# Side-chain changes in a nanobody against a 2'-5' RNA ligase family protein

The target, a 2'-5' RNA ligase family protein from unclassified Acetobacteraceae: MTTQQIAPLQAPSGAPPGGPGKARLPLLLTLELAQPGRGVLQALRNRLFPPERNVVPAHVSLFHHLPGEALGLVRHRLEAVEDARMVVTVDPPRFTGRGVSFPLRAAALVGLRAALAESWSHWLTPQDRQKFQPHVTVQNKVSPEEARAAHARLSTGFVPWSTEGTALLLWRYLGIESGGRWEALNRYPLAEPPADDAQPENAPPHDARPRRAVPVGRRR

The starting nanobody: QVQLVESGGGLVQPGGSLRLSCAASRSISRFVDMGWYRQAPGKERESVASHLVDGKTNYADSVKGRFTISRDNAKNTVYLQMNSLKPEDTAVYYCTTEDGDGDILSWGQGTQVTVSS

Structure prediction before any mutation:
Amino acid sequence: MTTQQIAPLQAPSGAPPGGPGKARLPLLLTLELAQPGRGVLQALRNRLFPPERNVVPAHVSLFHHLPGEALGLVRHRLEAVEDARMVVTVDPPRFTGRGVSFPLRAAALVGLRAALAESWSHWLTPQDRQKFQPHVTVQNKVSPEEARAAHARLSTGFVPWSTEGTALLLWRYLGIESGGRWEALNRYPLAEPPADDAQPENAPPHDARPRRAVPVGRRR
Amino acid sequence: QVQLVESGGGLVQPGGSLRLSCAASRSISRFVDMGWYRQAPGKERESVASHLVDGKTNYADSVKGRFTISRDNAKNTVYLQMNSLKPEDTAVYYCTTEDGDGDILSWGQGTQVTVSS
């Protein structure tokens, strides 16, 4: 009765299909978020995304469709990434017409993505050439009324919260016959940030003693 | 690049019917979700109907029972059969394609539907 919904299915390129089957399947690139934030978003997706279509993890897409045949070149470029782990802020949820996503604010991610897009400019599909607006989708493929209800519930009492981008994840899309699943290929850890930029994610402000960081917010 | 070409809009009396068509420029129908949005003057664009790659359909409550979305993969075309049209259905109707997470891959240019006596 149900078929599994695939994550980023692109329009076919102008070139006809041919050659070895799996090697031509497209590649995807996502940003890994730190725990516990990754788990929070995954739990929302598990609750809200139609179960028969929830076949990939909650994710932050950077590129939806890179050429599968360019795997070696893509790996080589990703091995050269020296960008640091960065703060990612999860903003209030957005109604997307048939679902709900959380927009992300991450200036360092925008810069990293722009550098990769420049390197790969001749490969980009129209979807990947659009303005980069990072987000995490927790619901789609439902009626507009169902999506508006979920959006309203998620918006009630929402406070923006921060997590960290920790790695780039490279995947291969396995095609609709697989149920639209992804194959994990590589993880590229981001560099440790300079000490002045590090945020103490596991140090709640329960202690009365002052910290040496600038007293102006959580990101210090 | 995929282009979407809508047709079938026009002027119709209340209670009448129209059939919208949206043809894709390439053989993509089997790989993407397709659907229709509409925008009335002064209103936000809203989802009307969607036809998922596995054949499941979803409808806005305002059109359930009156509108039917269907797909012909051989022709790379999605259709919207609109029956029992009301003046409130007056809008520009846009065809879309979407990926598995619902990101819109393409918008059509739109076709005007006007329901008036």

The site was rich in positive charge, and the binder met it with acidic side chains. Binder D33 paired with target K141, D54 with target R53, E98 with target R98 and K141, and D101 with target R45. Numbering runs sequentially along each chain, not by an antibody scheme, and residues belong to the binder unless marked as the target's.

All structures and binding effects here were predicted by computation, and none was measured. Each step started from the best design so far, called the reference.

## Step 1: R30K, L52Y, L105F

With R30K, L52Y and L105F, the modelled interaction got stronger, and this design became the reference. In CDR3, F105 kept leucine's packing against target Q127 and added a backbone hydrogen bond to target Q130. In CDR2, Y52 lay against target K141 but no longer against target R53, while position 30 remained peripheral. The binder shifted, trading several polar contacts, so no single change could be credited.

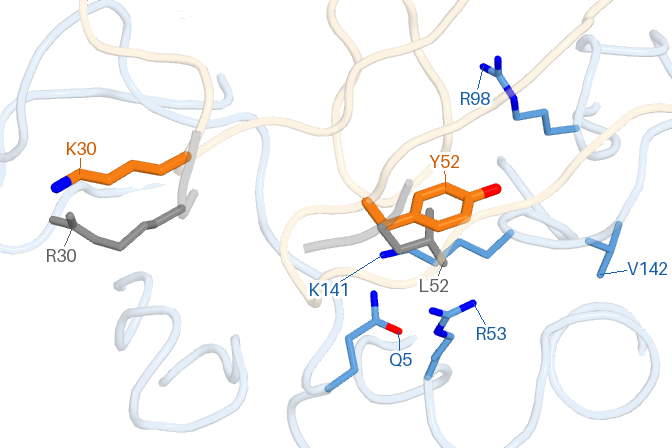
L52Y and R30K with target R53, R98 and K141, showing old side chains in gray, new ones in orange and target residues in blue. Here and below, any dashes link polar atoms that lie close in one sampled model; a bond that most other predictions lack is treated as absent in the text.

## Step 2: I28V, G35S

I28V and G35S, both in CDR1, gave a poorer predicted binder. Neither position made substantial target contact before or after, yet the binder moved and lost hydrogen bonds to target T96, R98 and V142, suggesting an indirect effect.

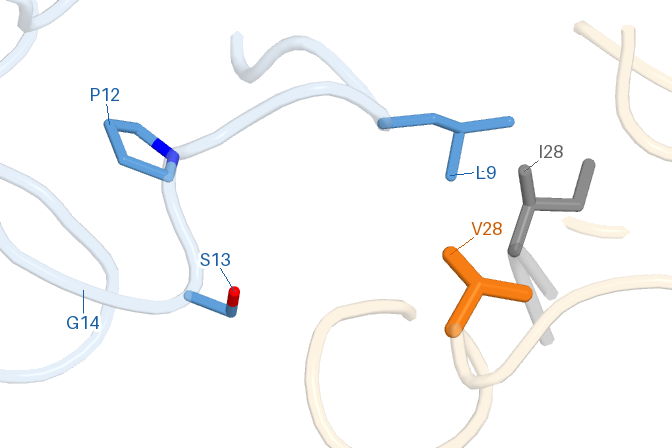
I28V with target L9, P12 and S13.

## Step 3: G35F, D54H, D103L

For G35F, D54H and D103L, the predicted effect was strongly negative, and the binder could not be placed reliably. D54 had paired with target R53, and D103 had hydrogen-bonded to target H135. Losing those carboxylates, or adding bulk near target R98, may have been responsible.

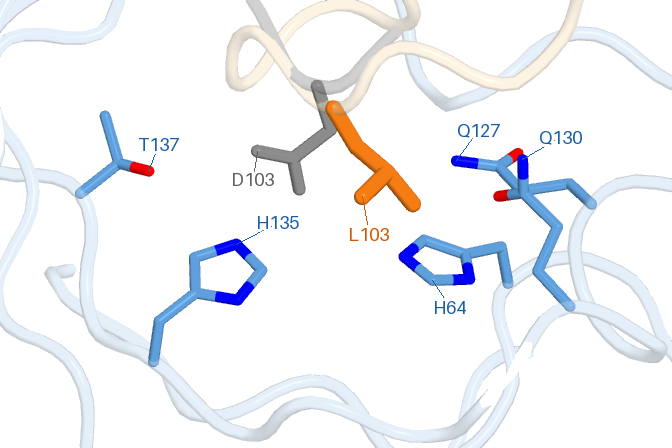
D103L overlaid on the reference pose, with target H64, Q127 and H135.

## Step 4: Y52F, Y59F, G102L

The variant with Y52F, Y59F and G102L was expected to be a much weaker binder. No dependable complex emerged. Two CDR2 rings lost their hydroxyls, and leucine may have crowded CDR3 where glycine had brushed target N140.

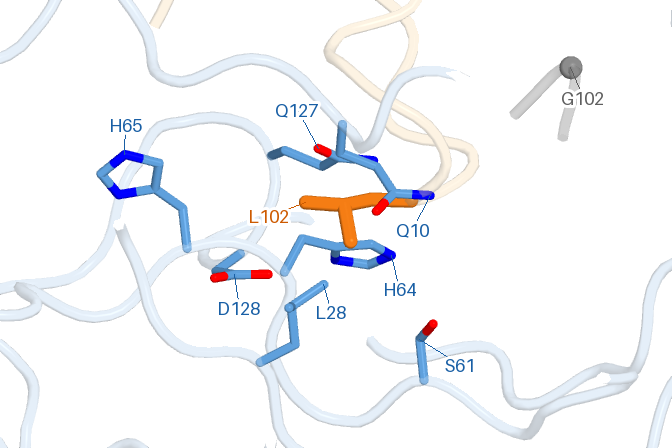
G102L overlaid on the reference pose, with target S61, H64 and H65.

## Step 5: R26L, Y59E, F105I

R26L, Y59E and F105I weakened the modelled interaction. I105 only grazed target Q127 and lacked the backbone bond to target Q130, perhaps because a branched chain covers less surface than a ring. Positions 26 and 59 had little or no contact in either design.

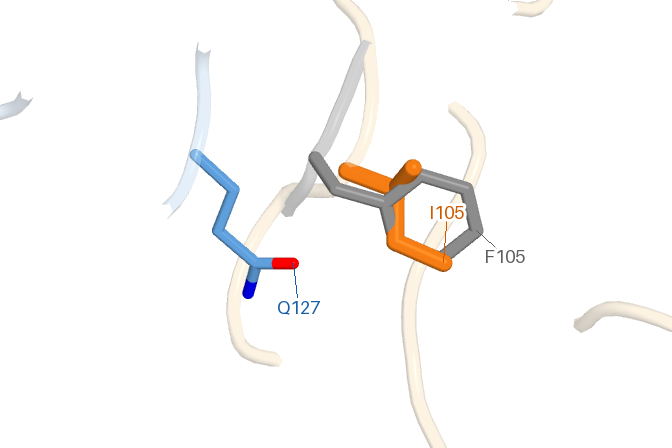
F105I beside target Q127, with the old binder overlaid on the new pose.

## Step 6: N58L, D99Q

N58L and D99Q produced a better predicted binder and were carried forward. In CDR2, L58 replaced a hydrogen bond to the backbone of target V142 with packing, a plausible match between two nonpolar residues. In CDR3, position 99 gave up a hydrogen bond to target Q127 and settled against target Y173. The pose adjusted, exchanging several framework contacts and joining the backbones of S47 and target G97 by a hydrogen bond.

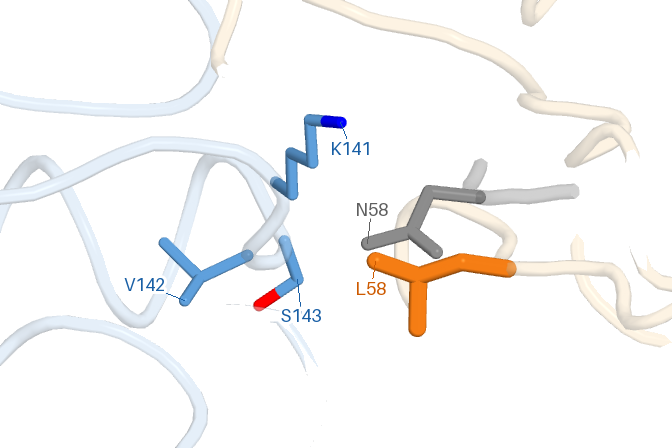
N58L with target K141, V142 and S143.

## Step 7: D33S, Q99M, D101T

After D33S, Q99M and D101T, the modelled interaction was far weaker, and its geometry was uncertain. D33 and D101 had formed salt bridges with target K141 and R45, which neutral serine and threonine cannot reproduce.

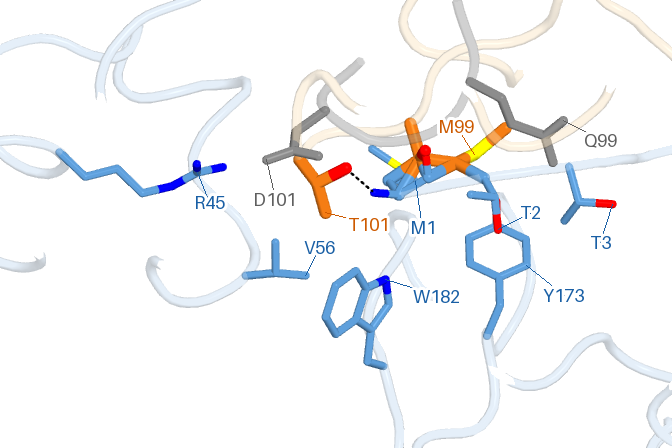
D101T and Q99M with target R45, Y173 and W182.

## Step 8: R26P, F31V

R26P and F31V had a positive predicted effect, and both CDR1 changes entered the reference. V31 rested on target I176 as phenylalanine had, and position 26 still had no lasting contact. The contacts did not explain the gain, although proline may have stiffened the loop.

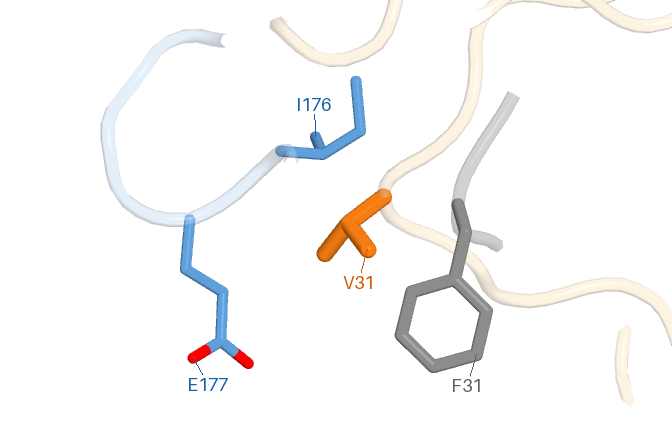
F31V with target I176 and E177.

## Step 9: D33G, D101E

D33G and D101E made a much poorer predicted binder. Glycine erased the salt bridge to target K141. The longer E101 still paired with target R45, but exchanged contact with target F49 and a backbone bond to target N140 for packing against target V56, H59 and W182. Keeping that one charge was apparently not enough.

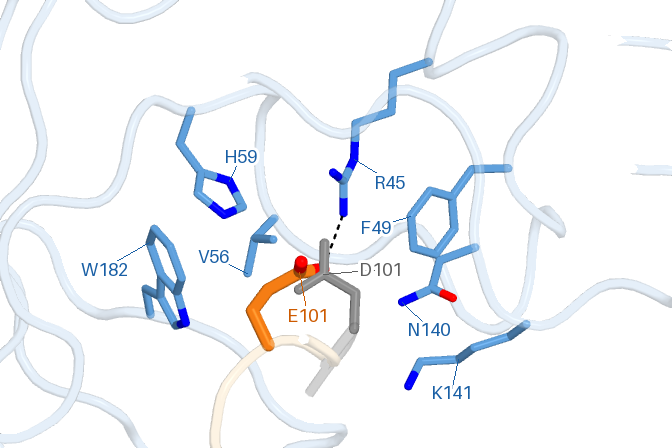
D101E with target R45, F49, V56 and N140.

## Step 10: S50N, V53P

With S50N and V53P, the nanobody was expected to be a weaker binder. N50 retained the hydrogen bond to target R98, P53 stayed against target I176, and new salt bridges appeared elsewhere. Lost packing between V31 and target I176, and between E46 and target F95, may have outweighed them.

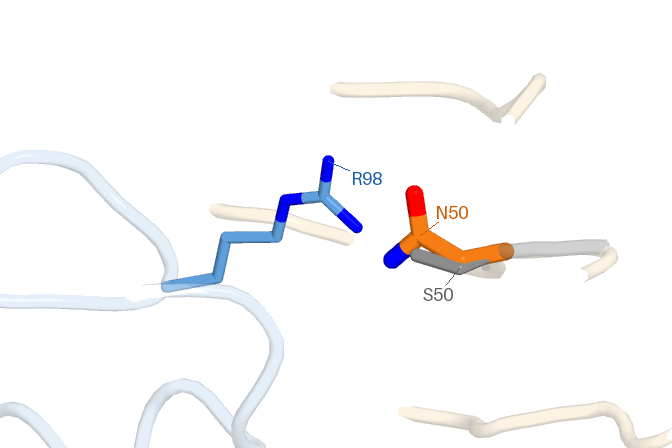
S50N beside target R98.

## Step 11: V31F, G100W

V31F and G100W left the modelled interaction much weaker. The restored F31 still lay on target I176, but W100 lost glycine's backbone hydrogen bond to target K141 and made only glancing contacts. The large ring probably fitted poorly in this part of CDR3.

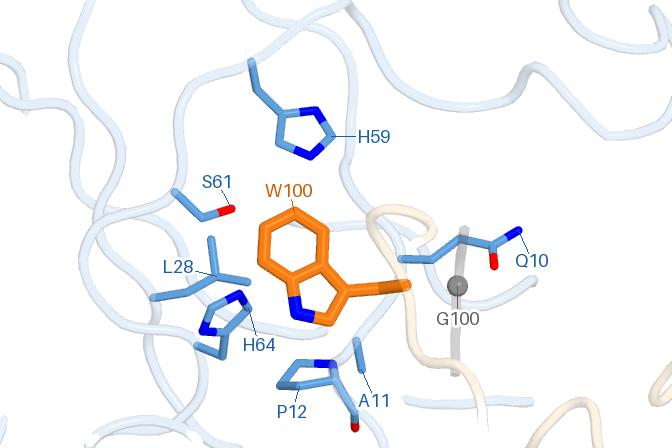
G100W with target L28, H59 and H64.

## Step 12: V53E, L58V, G100L

Together, V53E, L58V and G100L had a large negative predicted effect. The charged E53 left the nonpolar target I176, the shorter V58 scarcely reached target V142, and L100 lost the backbone bond to target K141. Any of these could have contributed.

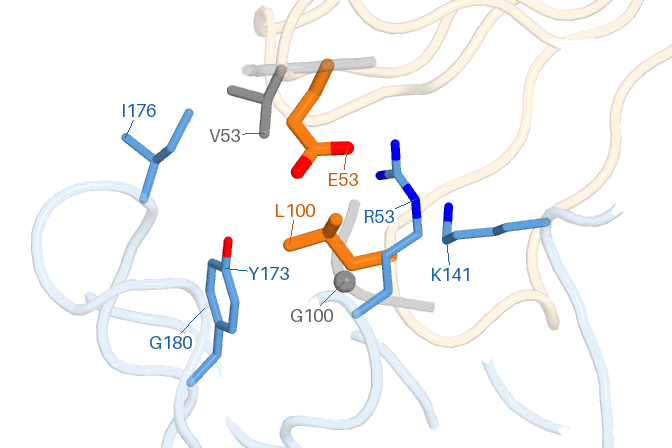
G100L and V53E with target K141, Y173 and I176.

## Step 13: L58I, G100E, F105L

L58I, G100E and F105L yielded a far poorer predicted binder. Packing at position 58 moved from target V142 to target S143, and E100 lay against target G180 instead of bonding to target K141. L105 lost the packing and backbone bond that F105 by then made with target Q127.

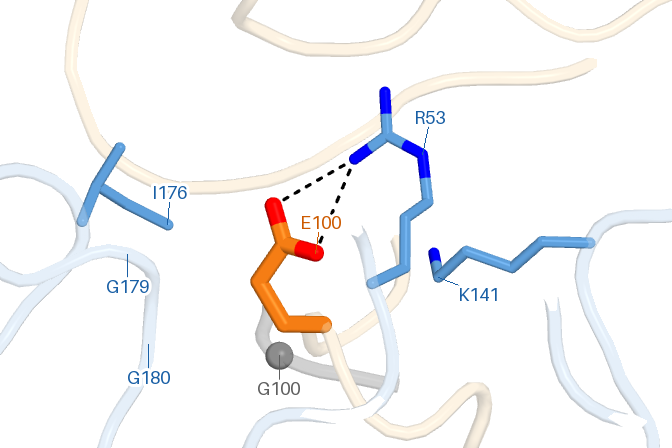
G100E with target K141, G179 and G180.

## Step 14: K56N, Q99M, D103S

The design carrying K56N, Q99M and D103S was expected to bind far more weakly, and it had no trustworthy placement. K56 and Q99 had made only marginal contacts. D103 had hydrogen-bonded to target H59 and nestled against target H64 and W182, making it the likeliest costly loss.

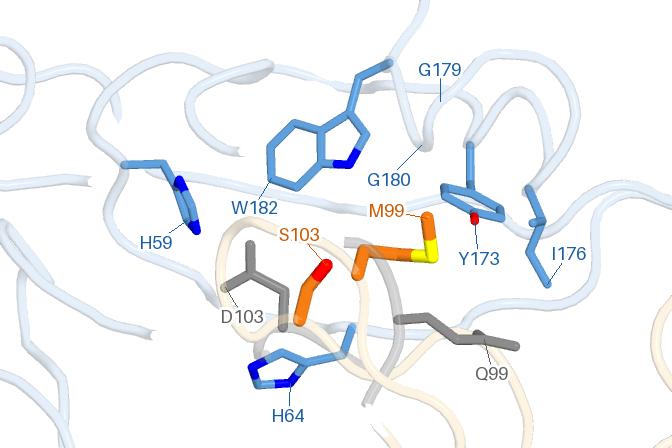
D103S and Q99M with target H59, H64, Y173 and W182.

## Step 15: V31S, G100D

V31S and G100D had a negative predicted effect. S31 maintained contact with target I176, whereas D100 lost the backbone bond to target K141 and formed no salt bridge in return. A nearby opposite charge thus did not guarantee pairing.

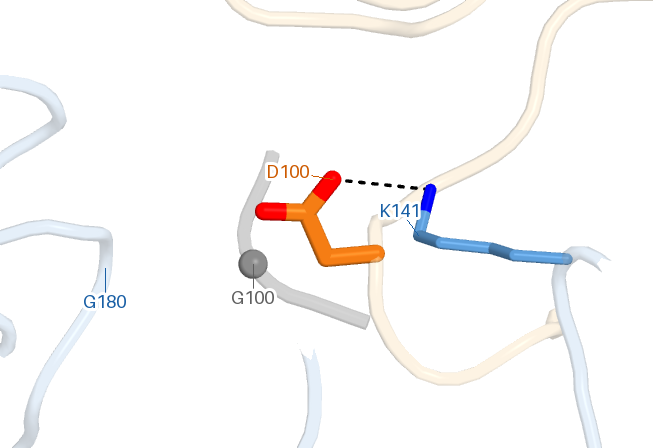
G100D with target K141 and G180.

## Step 16: L58E, D103Y

Under L58E and D103Y, the modelled interaction weakened greatly, and the binder took a different pose. E58 lay against target R98 rather than target V142. Y103 packed against target L28, H64 and Y173 but lacked the hydrogen bonds to target H59 and Q127, which bulk seemingly could not replace.

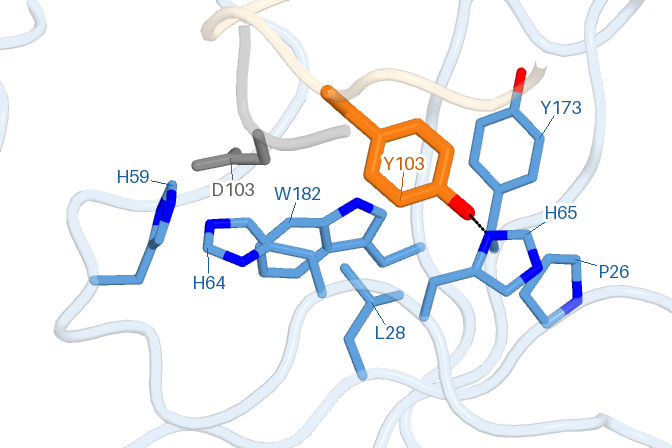
D103Y with target L28, H59, H64 and Y173.

## Step 17: Y52L, L58Q, F105L

Y52L, L58Q and F105L resulted in a much poorer predicted binder. L52 kept contact with target R53 but lost tyrosine's packing and hydrogen bond with target K141. Q58 and L105 only skimmed their former partners, and several framework contacts disappeared, suggesting a broadly loosened interface.

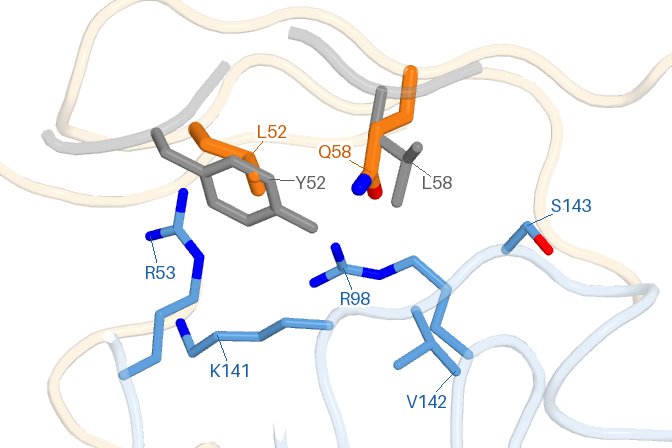
Y52L and L58Q with target R53, K141 and V142.

## Step 18: D33P, Y52I, F105P

For D33P, Y52I and F105P, the predicted effect was severely negative, with no reliable arrangement of the complex. The replaced residues had held target K141 and Q127. Proline, which restricts the backbone and lacks an amide hydrogen, may also have distorted CDR1 and CDR3.

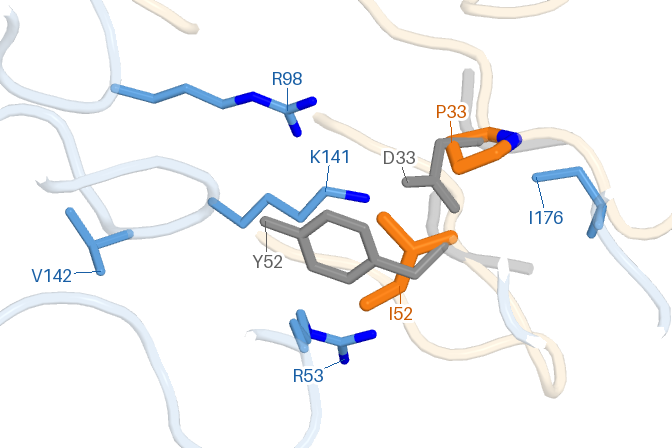
Y52I and D33P overlaid on the reference pose, with target R53, R98 and K141.

## The final design and what the target favored

The best design came from step 8. It combined R26P, R30K, F31V, L52Y, N58L, D99Q and L105F, and was a far better predicted binder than the start, with a confidently modelled interface.

Its sequence: QVQLVESGGGLVQPGGSLRLSCAASPSISKVVDMGWYRQAPGKERESVASHYVDGKTLYADSVKGRFTISRDNAKNTVYLQMNSLKPEDTAVYYCTTEQGDGDIFSWGQGTQVTVSS

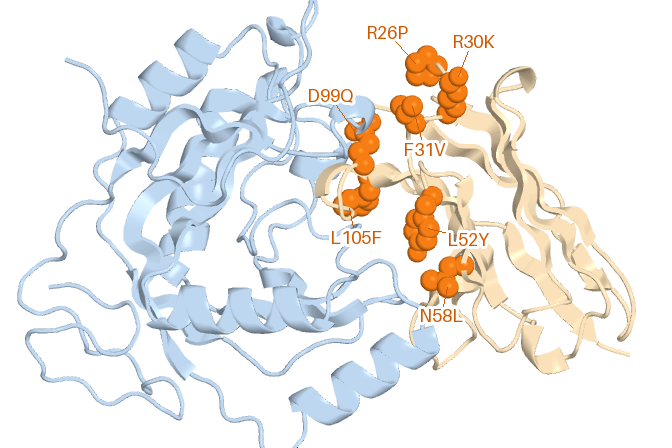
The final complex, with the target in pale blue, the binder in pale orange and side chains that differ from the start as orange spheres.

The predictions favored acidic residues facing the target's basic ones: D33 at target K141, D54 at target R53, E98 at target R98 and D101 at target R45, with another aspartate, D103, at target H59. Around these, they favored tyrosine at 52 against target K141, leucine at 58 against target V142 and phenylalanine at 105 against target Q127. Framework residues Y37 and S47 held target G97 and R98.

Because changes always came in groups, these individual preferences remain inferences. The most consistent warning concerned G100, where every replacement lost the backbone bond to target K141. The predictions favored keeping that glycine, and disfavored neutralizing the interface aspartates, exchanging L58 for a shorter, differently branched or polar residue, or removing the rings at 52 and 105.